# A nanobody against XisI, one round at a time

## The starting design and how it sits

The starting design is a nanobody (VHH) that rests its three binding loops on a largely helical face of the XisI protein from Cyanobacteriota.

Target sequence: MDNVDRYSNLIKQLLQEYASYKSLNKDIERQFVCDTKNHHYQIVNMGWQNKIRVYGCTLHLDIKDGKIWIQHNTTEIEIAEKLVNLGVPKHDIVIGFHSPFKRKFTEYAVN

Starting nanobody: QGQLVESGGGLVQPGGSLRLSCADAGSSISIYVLGWYRQAPGKERELVARILPNGNTKYADFVKGRFTISRDNAKSTLYLQMNSLKPEDTAMYYCAKRPLLLPSPENDYWGQGTRVTVSA

The two are predicted to dock like this:
Amino acid sequence: MDNVDRYSNLIKQLLQEYASYKSLNKDIERQFVCDTKNHHYQIVNMGWQNKIRVYGCTLHLDIKDGKIWIQHNTTEIEIAEKLVNLGVPKHDIVIGFHSPFKRKFTEYAVN
Amino acid sequence: QGQLVESGGGLVQPGGSLRLSCADAGSSISIYVLGWYRQAPGKERELVARILPNGNTKYADFVKGRFTISRDNAKSTLYLQMNSLKPEDTAMYYCAKRPLLLPSPENDYWGQGTRVTVSA
Repeated sequence: MDNVDRYSNLIKQLLQEYASYKSLNKDIERQFVCDTKNHHYQIVNMGWQNKIRVYGCTLHLDIKDGKIWIQHNTTEIEIAEKLVNLGVPKHDIVIGFHSPFKRKFTEYAVN
Repeated sequence: QGQLVESGGGLVQPGGSLRLSCADAGSSISIYVLGWYRQAPGKERELVARILPNGNTKYADFVKGRFTISRDNAKSTLYLQMNSLKPEDTAMYYCAKRPLLLPSPENDYWGQGTRVTVSA
């Protein structure tokens, strides 16, 4: 099994499990939305809070060139550290929401 | 979400060994933090050892080299090899699996336990 397939399976299991847990706000739903052909993996929150529509991506991971790109994360989860705990080496993780310059000062891959 | 079932407990003499197993029927353990806990009569449940999906381990201070935790994700099974057993190791032993992203007590999955008795 190559790394792209392994990483895809890890991300699917991880995010599907995450979406299954109860939200603190019962009026907010977590959905796992993904494209396994092009390797885009998202958690999208949707619902209502105090009569205001809530809708947005809270976590977005891509697999690009054999590496996991963290494109967006507004959750409290340290997702890069969790991926390392799942066995993903740091050189296969890219903090996509950092500029290429800032990535040079992290322990993760630049690209 | 499977059900965790412990096995391998029993009666053993001081200095002896036991190997505990914990099988997760019907689901994968690959994304979970796994652990062994124990509870002696009249005491609170305490961590014995835990193992991350990447194989990184942590042991309670009282273990000090006597026990080895391991996991086999392909078989959905967690193990605890217990050597040099002492009477104070007598307890019910429980396995647990915890979600990596939402580590909260209400999200933990527990087995029913297996009894270990260490006596002459």

Residues are numbered sequentially along each chain, not by an antibody scheme. CDR1 lies against the target's Gln13, Glu17 and Leu86, while CDR2 meets a helix end at Val84, Asn85 and Leu86. CDR3 spreads a run of leucines over the target's Leu14, Tyr18, Tyr21, Ile77, Lys82 and Leu86.

All structures and outcomes here are computed rather than measured, with binding predicted from a model's score for the interface. Each round mutates the working design, meaning the best so far, and is compared with it.

## CDR1 and the helix beneath it

Round 1. The binder's Ile31 sits against the target's Gln13, Glu17 and Leu86. What does I31L do?

Result: The variant is predicted to bind worse, so Ile31 stays. Leucine keeps those neighbours and adds target Leu14, but binder Tyr32 loses Glu17 and binder Asn107 loses Tyr21. Moving the side chain's branch point may unsettle the loops.

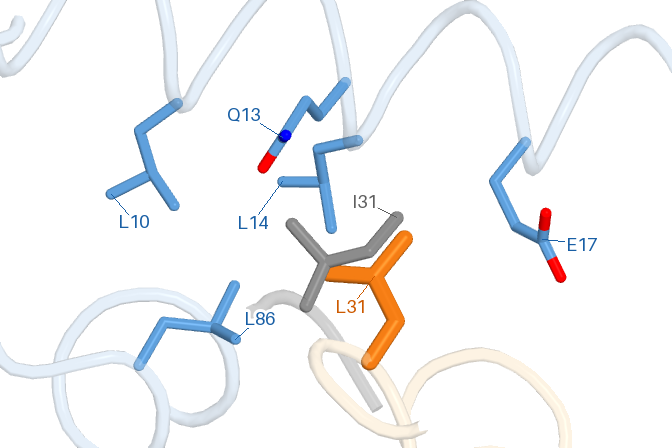
I31L, with the old side chain gray, the new one orange, and target residues including Gln13, Leu14, Glu17 and Leu86 blue. Here and below, any dashes link polar atoms that lie close in one sampled model; the text goes by what most predictions agree on, which may be fewer bonds.

Round 2. The binder's Tyr32 lies against target Glu17 and hydrogen-bonds to it. How does Y32H fare?

Result: The modelled interface improves, and Y32H joins the working design. Histidine keeps the hydrogen bond without adding contacts. A smaller polar ring may suit this acidic partner, though the contacts alone do not explain the gain.

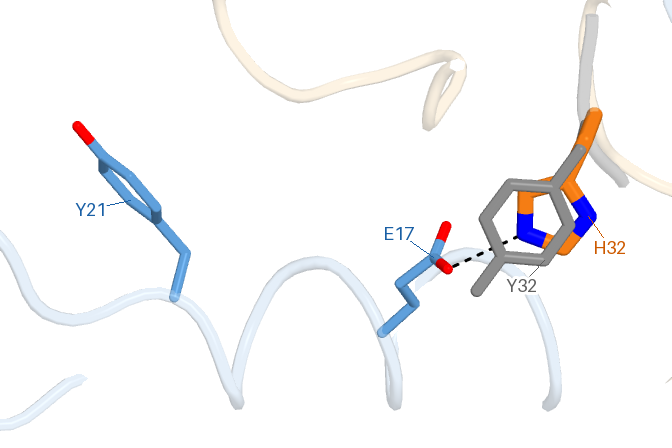
Y32H beside the target's Glu17 and Tyr21.

Round 3. The binder's Ser30 now only grazes target Gln13, and Asp108 in CDR3 has no lasting contact with the target. What follows from S30L/D108T?

Result: The pair is superior by the score, and both mutations are kept. Leu30 reaches target Leu10, binder Ile31 picks up contact with Glu17, and Thr108 stays clear of the interface. The new hydrophobic contact is a plausible cause, but neither mutation is tested alone.

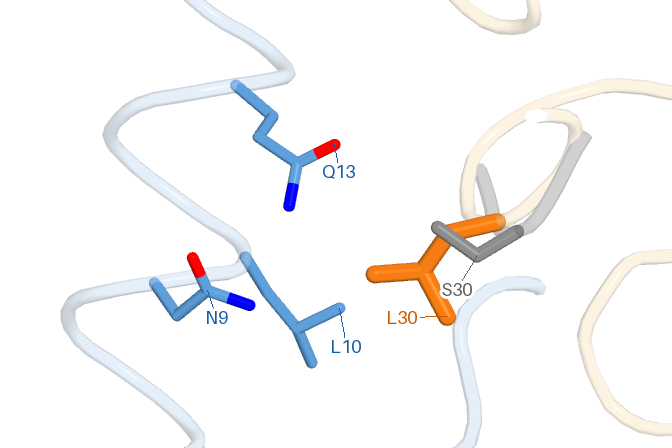
S30L near the target's Asn9, Leu10 and Gln13.

## CDR3 and CDR1 across the helical face

Round 4. Asn107 in CDR3 leans on target Tyr21. What is the effect of N107D?

Result: The modelled interface deteriorates sharply, and Asn107 remains. Aspartate makes no stable target contact, binder His32 loses its hydrogen bond to Glu17, and binder Leu100 leaves Leu14. A charged group probably favors water over the aromatic ring that the neutral amide touches.

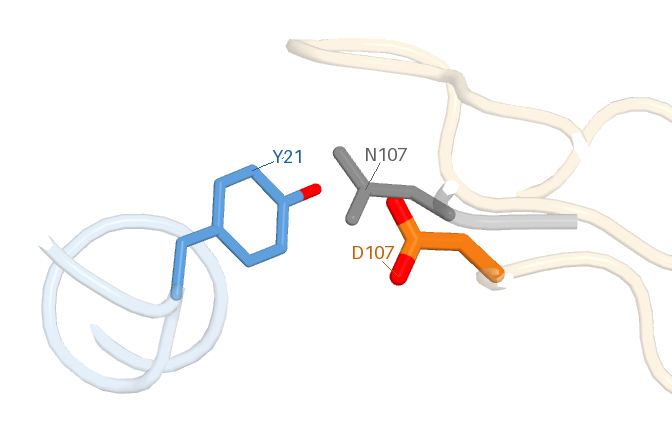
N107D next to the target's Tyr21.

Round 5. In the working design, Ile31 touches the target's Gln13, Leu14, Glu17 and Leu86. How does I31V compare?

Result: This mutation is predicted to be helpful and is carried forward. Valine holds the same partners, and binder Leu30 gains contact with Gln13. Trimming a carbon while keeping the branch near the backbone may let CDR1 settle more comfortably.

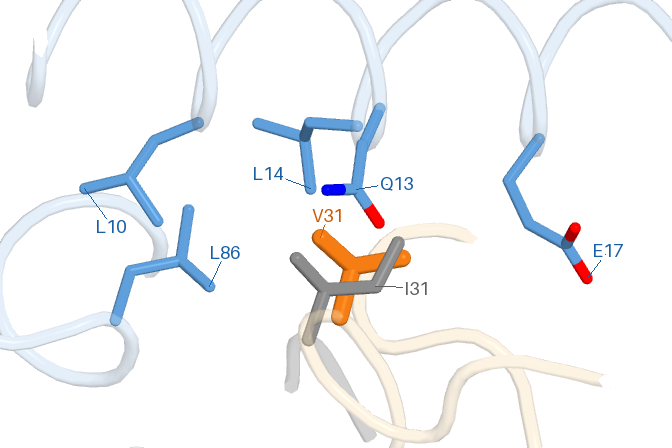
I31V among the target's Gln13, Leu14, Glu17 and Leu86.

Round 6. Leu100 in CDR3 nestles among the target's Leu14, Lys82, Asn85 and Leu86, with its backbone hydrogen-bonded to Lys82. What happens with L100K?

Result: The variant is predicted to bind far worse and is dropped. The model can no longer place the nanobody reliably. The likely trouble is a positive charge forced into a hydrophobic site beside the target's own Lys82.

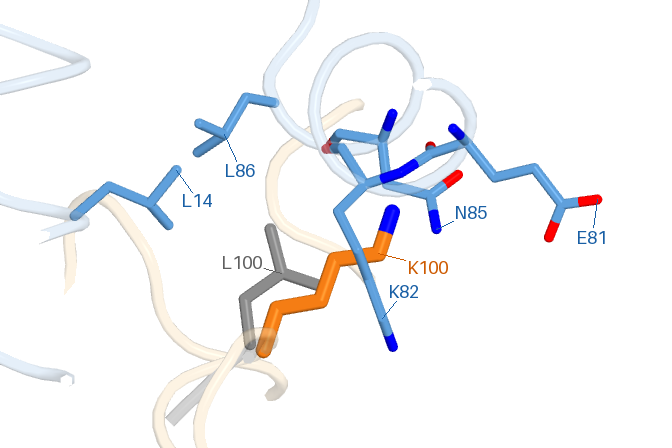
L100K laid onto the earlier design's pose, near the target's Leu14, Lys82, Asn85 and Leu86.

Round 7. The binder's Val31 contacts target Gln13, Leu14, Glu17 and Leu86, while its Asn107 meets Tyr21. What does V31I/N107Q bring?

Result: The pair is far inferior by the score and is discarded. Ile31 misses Leu14, Gln107 has no steady partner, and binder His32 loses Glu17. Undoing round 5 probably explains part of the decline, and the longer amide at 107 may add to it by fitting poorly against Tyr21.

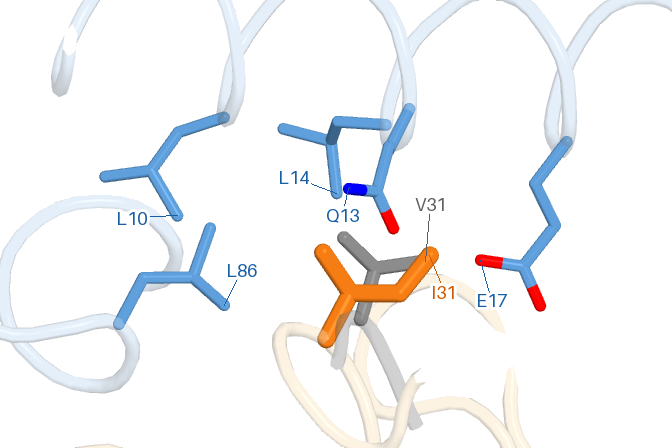
V31I with the target's Gln13, Leu14, Glu17 and Leu86.

## CDR2 at the helix end, and the CDR3 leucines

Round 8. Asn54 in CDR2 hydrogen-bonds to the backbone of target Val84. It also rests on Asn85, with which it shares a backbone-to-backbone hydrogen bond. How does N54E fare?

Result: It is predicted to be very harmful, so Asn54 stays. Glutamate preserves the Asn85 contacts but loses the bond to Val84. Helix ends expose carbonyl oxygens, and asparagine's amide probably donates a hydrogen bond to one, which a carboxylate cannot do.

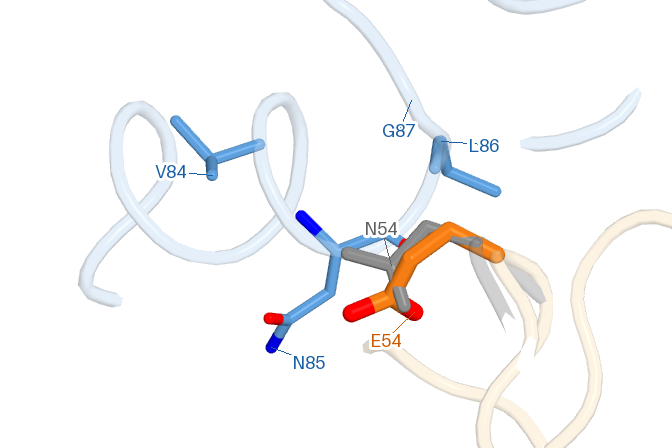
N54E beside the target's Val84, Asn85, Leu86 and Gly87.

Round 9. In CDR3, Pro99 touches target Tyr21, and Leu100 sits among Leu14, Lys82, Asn85 and Leu86. What comes of P99W/L100N?

Result: The modelled interface deteriorates severely, and neither mutation is kept. No dependable binding arrangement emerges. Placing a polar side chain at 100 echoes round 6, but exchanging rigid proline for bulky tryptophan could also distort the loop.

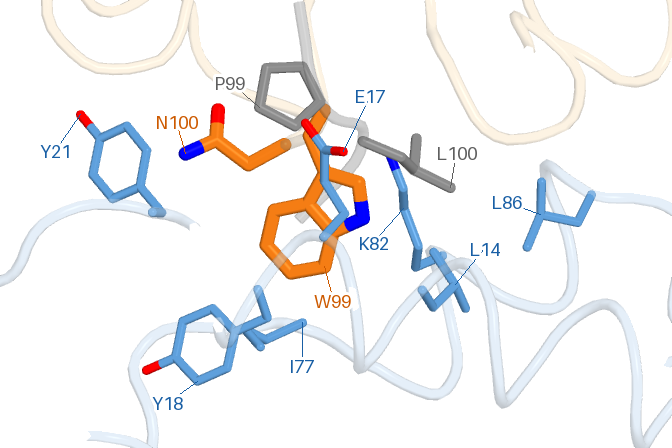
P99W/L100N with target residues including Leu14, Tyr21, Lys82 and Leu86.

Round 10. The binder's Asn54 still bonds to the target backbone at Val84 and Asn85. What about N54D, which changes charge while keeping nearly the same shape?

Result: The variant is inferior by the score and is set aside. Aspartate retains the Asn85 contacts and loses the Val84 bond, again suggesting that a donor is needed. Its closer match in size may be why it costs less than glutamate.

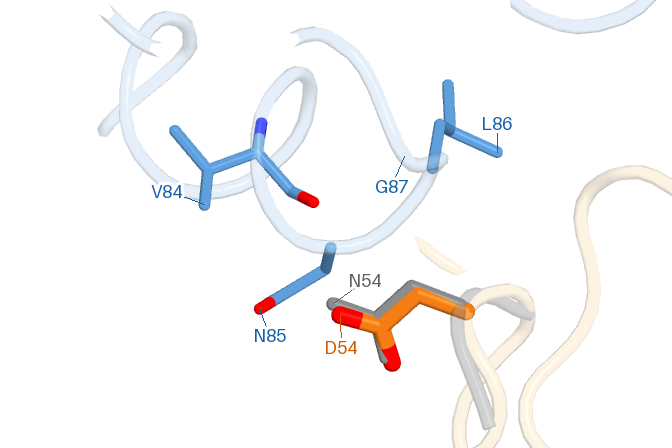
N54D near the target's Val84, Asn85, Leu86 and Gly87.

Round 11. Leu102 in CDR3 lies against the target's Tyr18 and Tyr21. What does L102Y do?

Result: This version is predicted to bind worse, and Leu102 remains. The new tyrosine touches both target rings, while binder Val31 loses contact with Glu17. Leucine may fit these aromatic neighbours better than a larger, flat ring does.

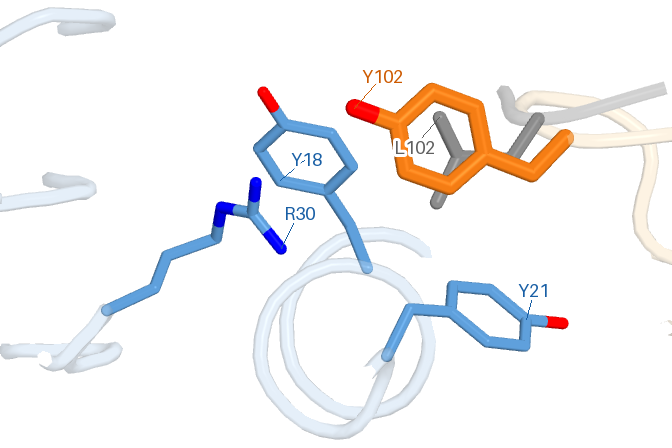
L102Y beside the target's Tyr18, Tyr21 and Arg30.

Round 12. Back in CDR2, Asn54 holds the backbone of target Val84 and lies against Asn85. How does N54Y compare?

Result: By the score it is far inferior, and it is not kept. Tyrosine maintains the backbone bond to Asn85, but lies against target Leu86 and Gly87 and gives up Val84. Its hydroxyl probably sits too far out to replace the amide, and the new packing does not appear to compensate.

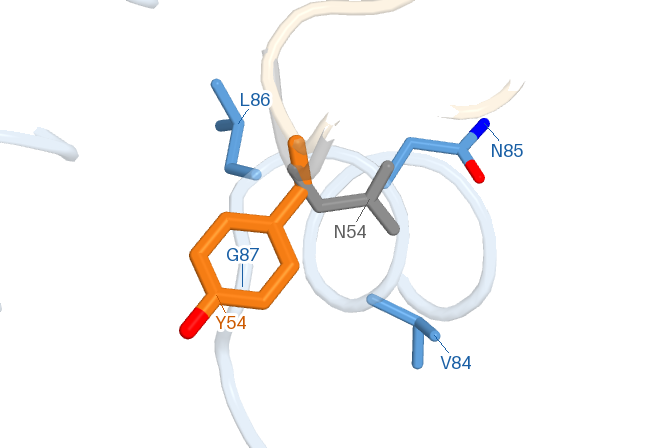
N54Y with the target's Val84, Asn85, Leu86 and Gly87.

## CDR1 around the target's Glu17

Round 13. The binder's Val31 fits among target Gln13, Leu14, Glu17 and Leu86, and its His32 touches and hydrogen-bonds to Glu17. What is the effect of V31S/H32N?

Result: Together they are predicted to be very harmful and are dropped. Both new residues hydrogen-bond to Glu17, but Ser31 packs only against Leu14, and binder Leu30 loses Leu10. An extra polar bond seems a poor trade for hydrophobic packing, although the blame cannot be divided between the mutations.

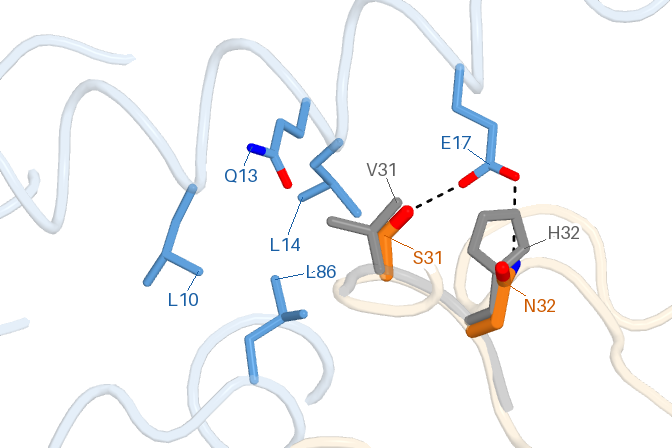
V31S/H32N among the target's Gln13, Leu14, Glu17 and Leu86.

Round 14. The binder's Val31 again starts against target Gln13, Leu14, Glu17 and Leu86, with His32 on Glu17. What happens with V31I/H32Y?

Result: The modelled interface deteriorates, so Val31 and His32 stay. The restored starting residues keep the same partners, and binder Tyr109 gains a hydrogen bond to Tyr21, but binder Leu30 loses Gln13. As in rounds 2 and 5, the more compact pair appears to fit better.

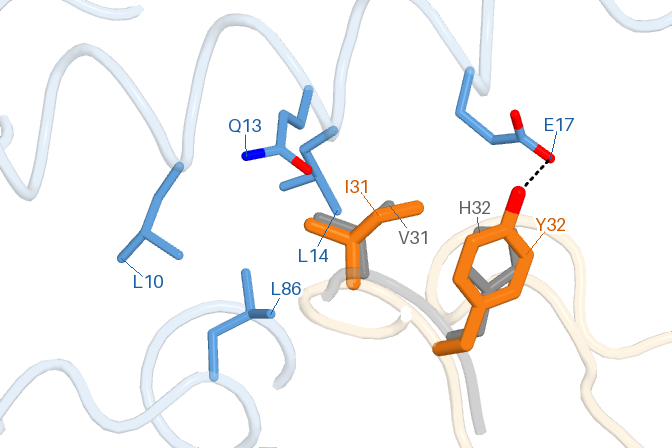
V31I/H32Y near the target's Gln13, Leu14, Glu17 and Leu86.

## Contacts across all three loops

Round 15. Pro53 in CDR2 touches target Leu86, and Leu102 in CDR3 meets Tyr18 and Tyr21. How does P53S/L102V fare?

Result: The variant is predicted to bind much worse and is discarded. Both positions keep their partners, but binder Leu100 loses its backbone bond to Lys82 and its contact with Asn85. A looser CDR2, a shorter side chain at 102, or both may shift how the nanobody sits.

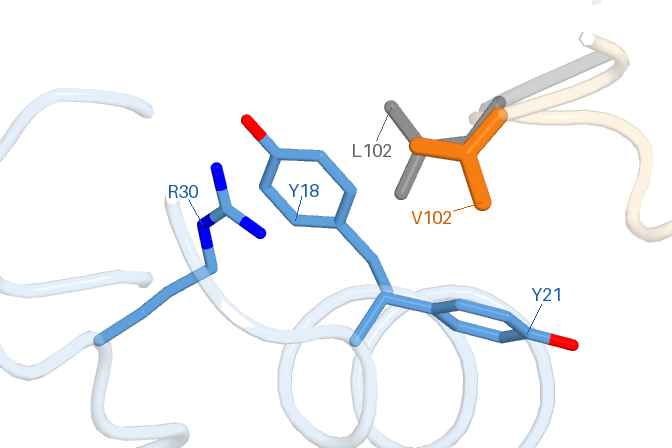
L102V beside the target's Tyr18, Tyr21 and Arg30.

Round 16. Ser28 in CDR1 hydrogen-bonds to target Gln13, while the binder's Leu102 rests on Tyr18 and Tyr21. What does S28H/L102V bring?

Result: This pair is far inferior by the score, and neither mutation is kept. His28 touches Gln13 without the hydrogen bond, Val102 still meets both tyrosines, and binder Val31 and Leu101 lose Glu17 and Ile79 respectively. Its presence in rounds 15 and 16 makes L102V suspect, but it is never tested alone.

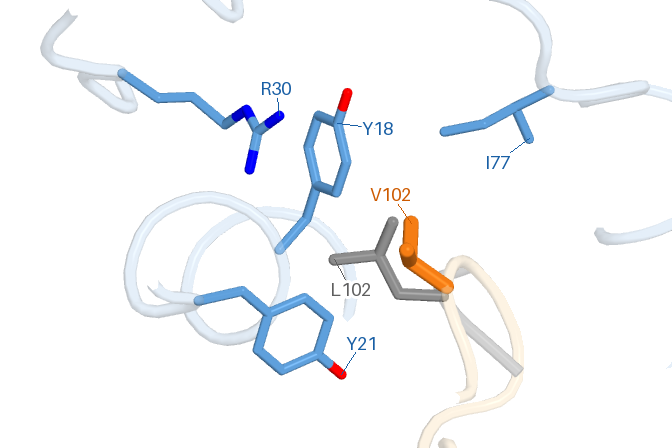
L102V with the target's Tyr18, Tyr21, Arg30 and Ile77.

Round 17. Val31 in CDR1 is surrounded by the target's Gln13, Leu14, Glu17 and Leu86. What follows from V31L?

Result: The modelled interface deteriorates greatly, and valine stays. Leucine keeps the same partners, but binder Ser28 loses its bond to Gln13, and binder Leu30 comes away from Leu10 and Gln13. As in round 1, leucine seems to fit at its neighbours' expense.

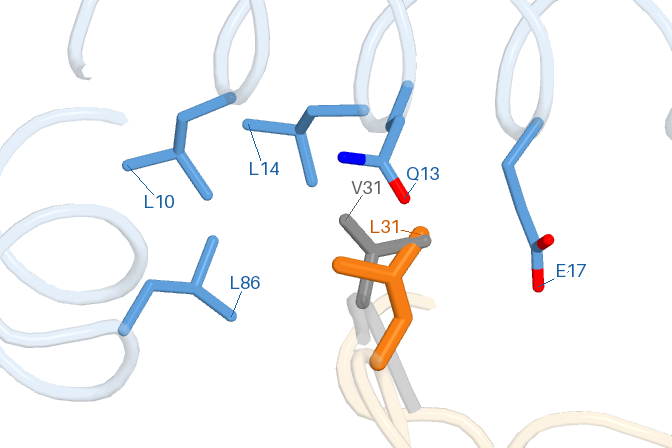
V31L among the target's Leu10, Gln13, Leu14, Glu17 and Leu86.

Round 18. Leu52 in CDR2 leans on target Asn85, and Leu100 in CDR3 contacts Leu14, Lys82, Asn85 and Leu86, with a backbone bond to Lys82. What does L52H/L100P do?

Result: The combination is predicted to be severely harmful and is dropped. The model finds no trustworthy placement for it. Proline lacks leucine's reach and constrains the backbone, which could disrupt CDR3, though His52 may contribute too.

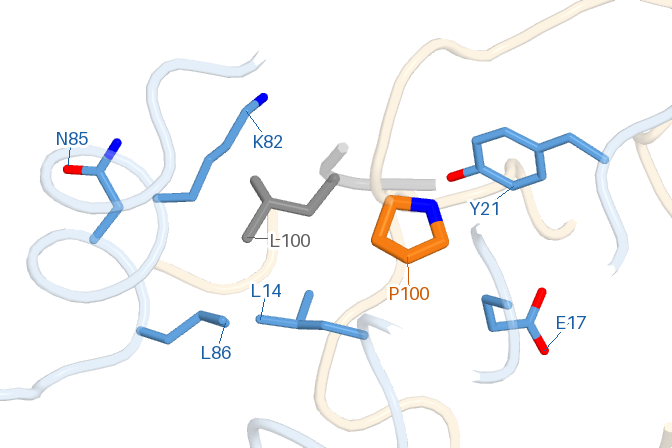
L100P near the target's Leu14, Lys82, Asn85 and Leu86.

## The whole interface

The best design overall is the working design from round 5, carrying S30L/I31V/Y32H/D108T. It is predicted to bind far better than the start, and its interface is modelled with confidence.

Final nanobody: QGQLVESGGGLVQPGGSLRLSCADAGSSILVHVLGWYRQAPGKERELVARILPNGNTKYADFVKGRFTISRDNAKSTLYLQMNSLKPEDTAMYYCAKRPLLLPSPENTYWGQGTRVTVSA

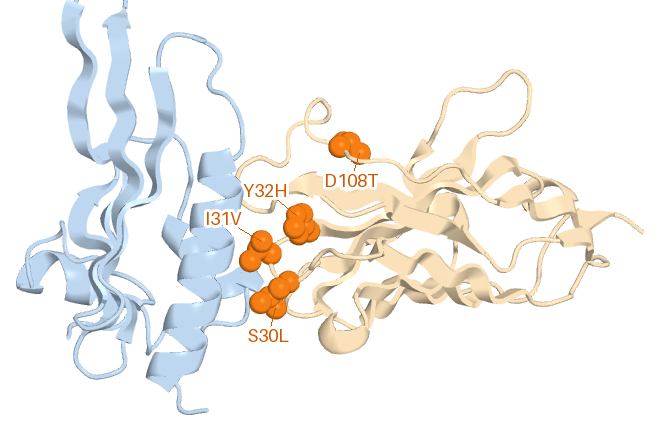
The final complex, with the target pale blue, the binder pale orange, and side chains that differ from the start as orange spheres.

Against this target, the predictions favor a hydrophobic CDR3 core, with the binder's Leu100, Leu101 and Leu102 covering the patch formed by target Leu14, Tyr18, Tyr21, Ile77, Ile79, Lys82 and Leu86. Beside it, the binder's Pro99 and a short, neutral Asn107 rest on Tyr21.

In CDR1, they favor a compact, beta-branched valine at 31 and a histidine at 32 that bonds to target Glu17. These accompany binder Leu30 on Leu10 and binder Ser28 on Gln13. In CDR2, they favor asparagine at 54, apparently as a short hydrogen-bond donor to the backbone of target Val84.

The predictions argue against leucine at binder position 31, acidic residues or tyrosine at 54, lysine at 100, tyrosine at 102 and aspartate at 107. Paired mutations also cast doubt on serine at 31, asparagine or proline at 100, valine at 102 and glutamine at 107. Above all, they favor keeping Leu100, since every variant without it leaves the model unable to place the nanobody reliably.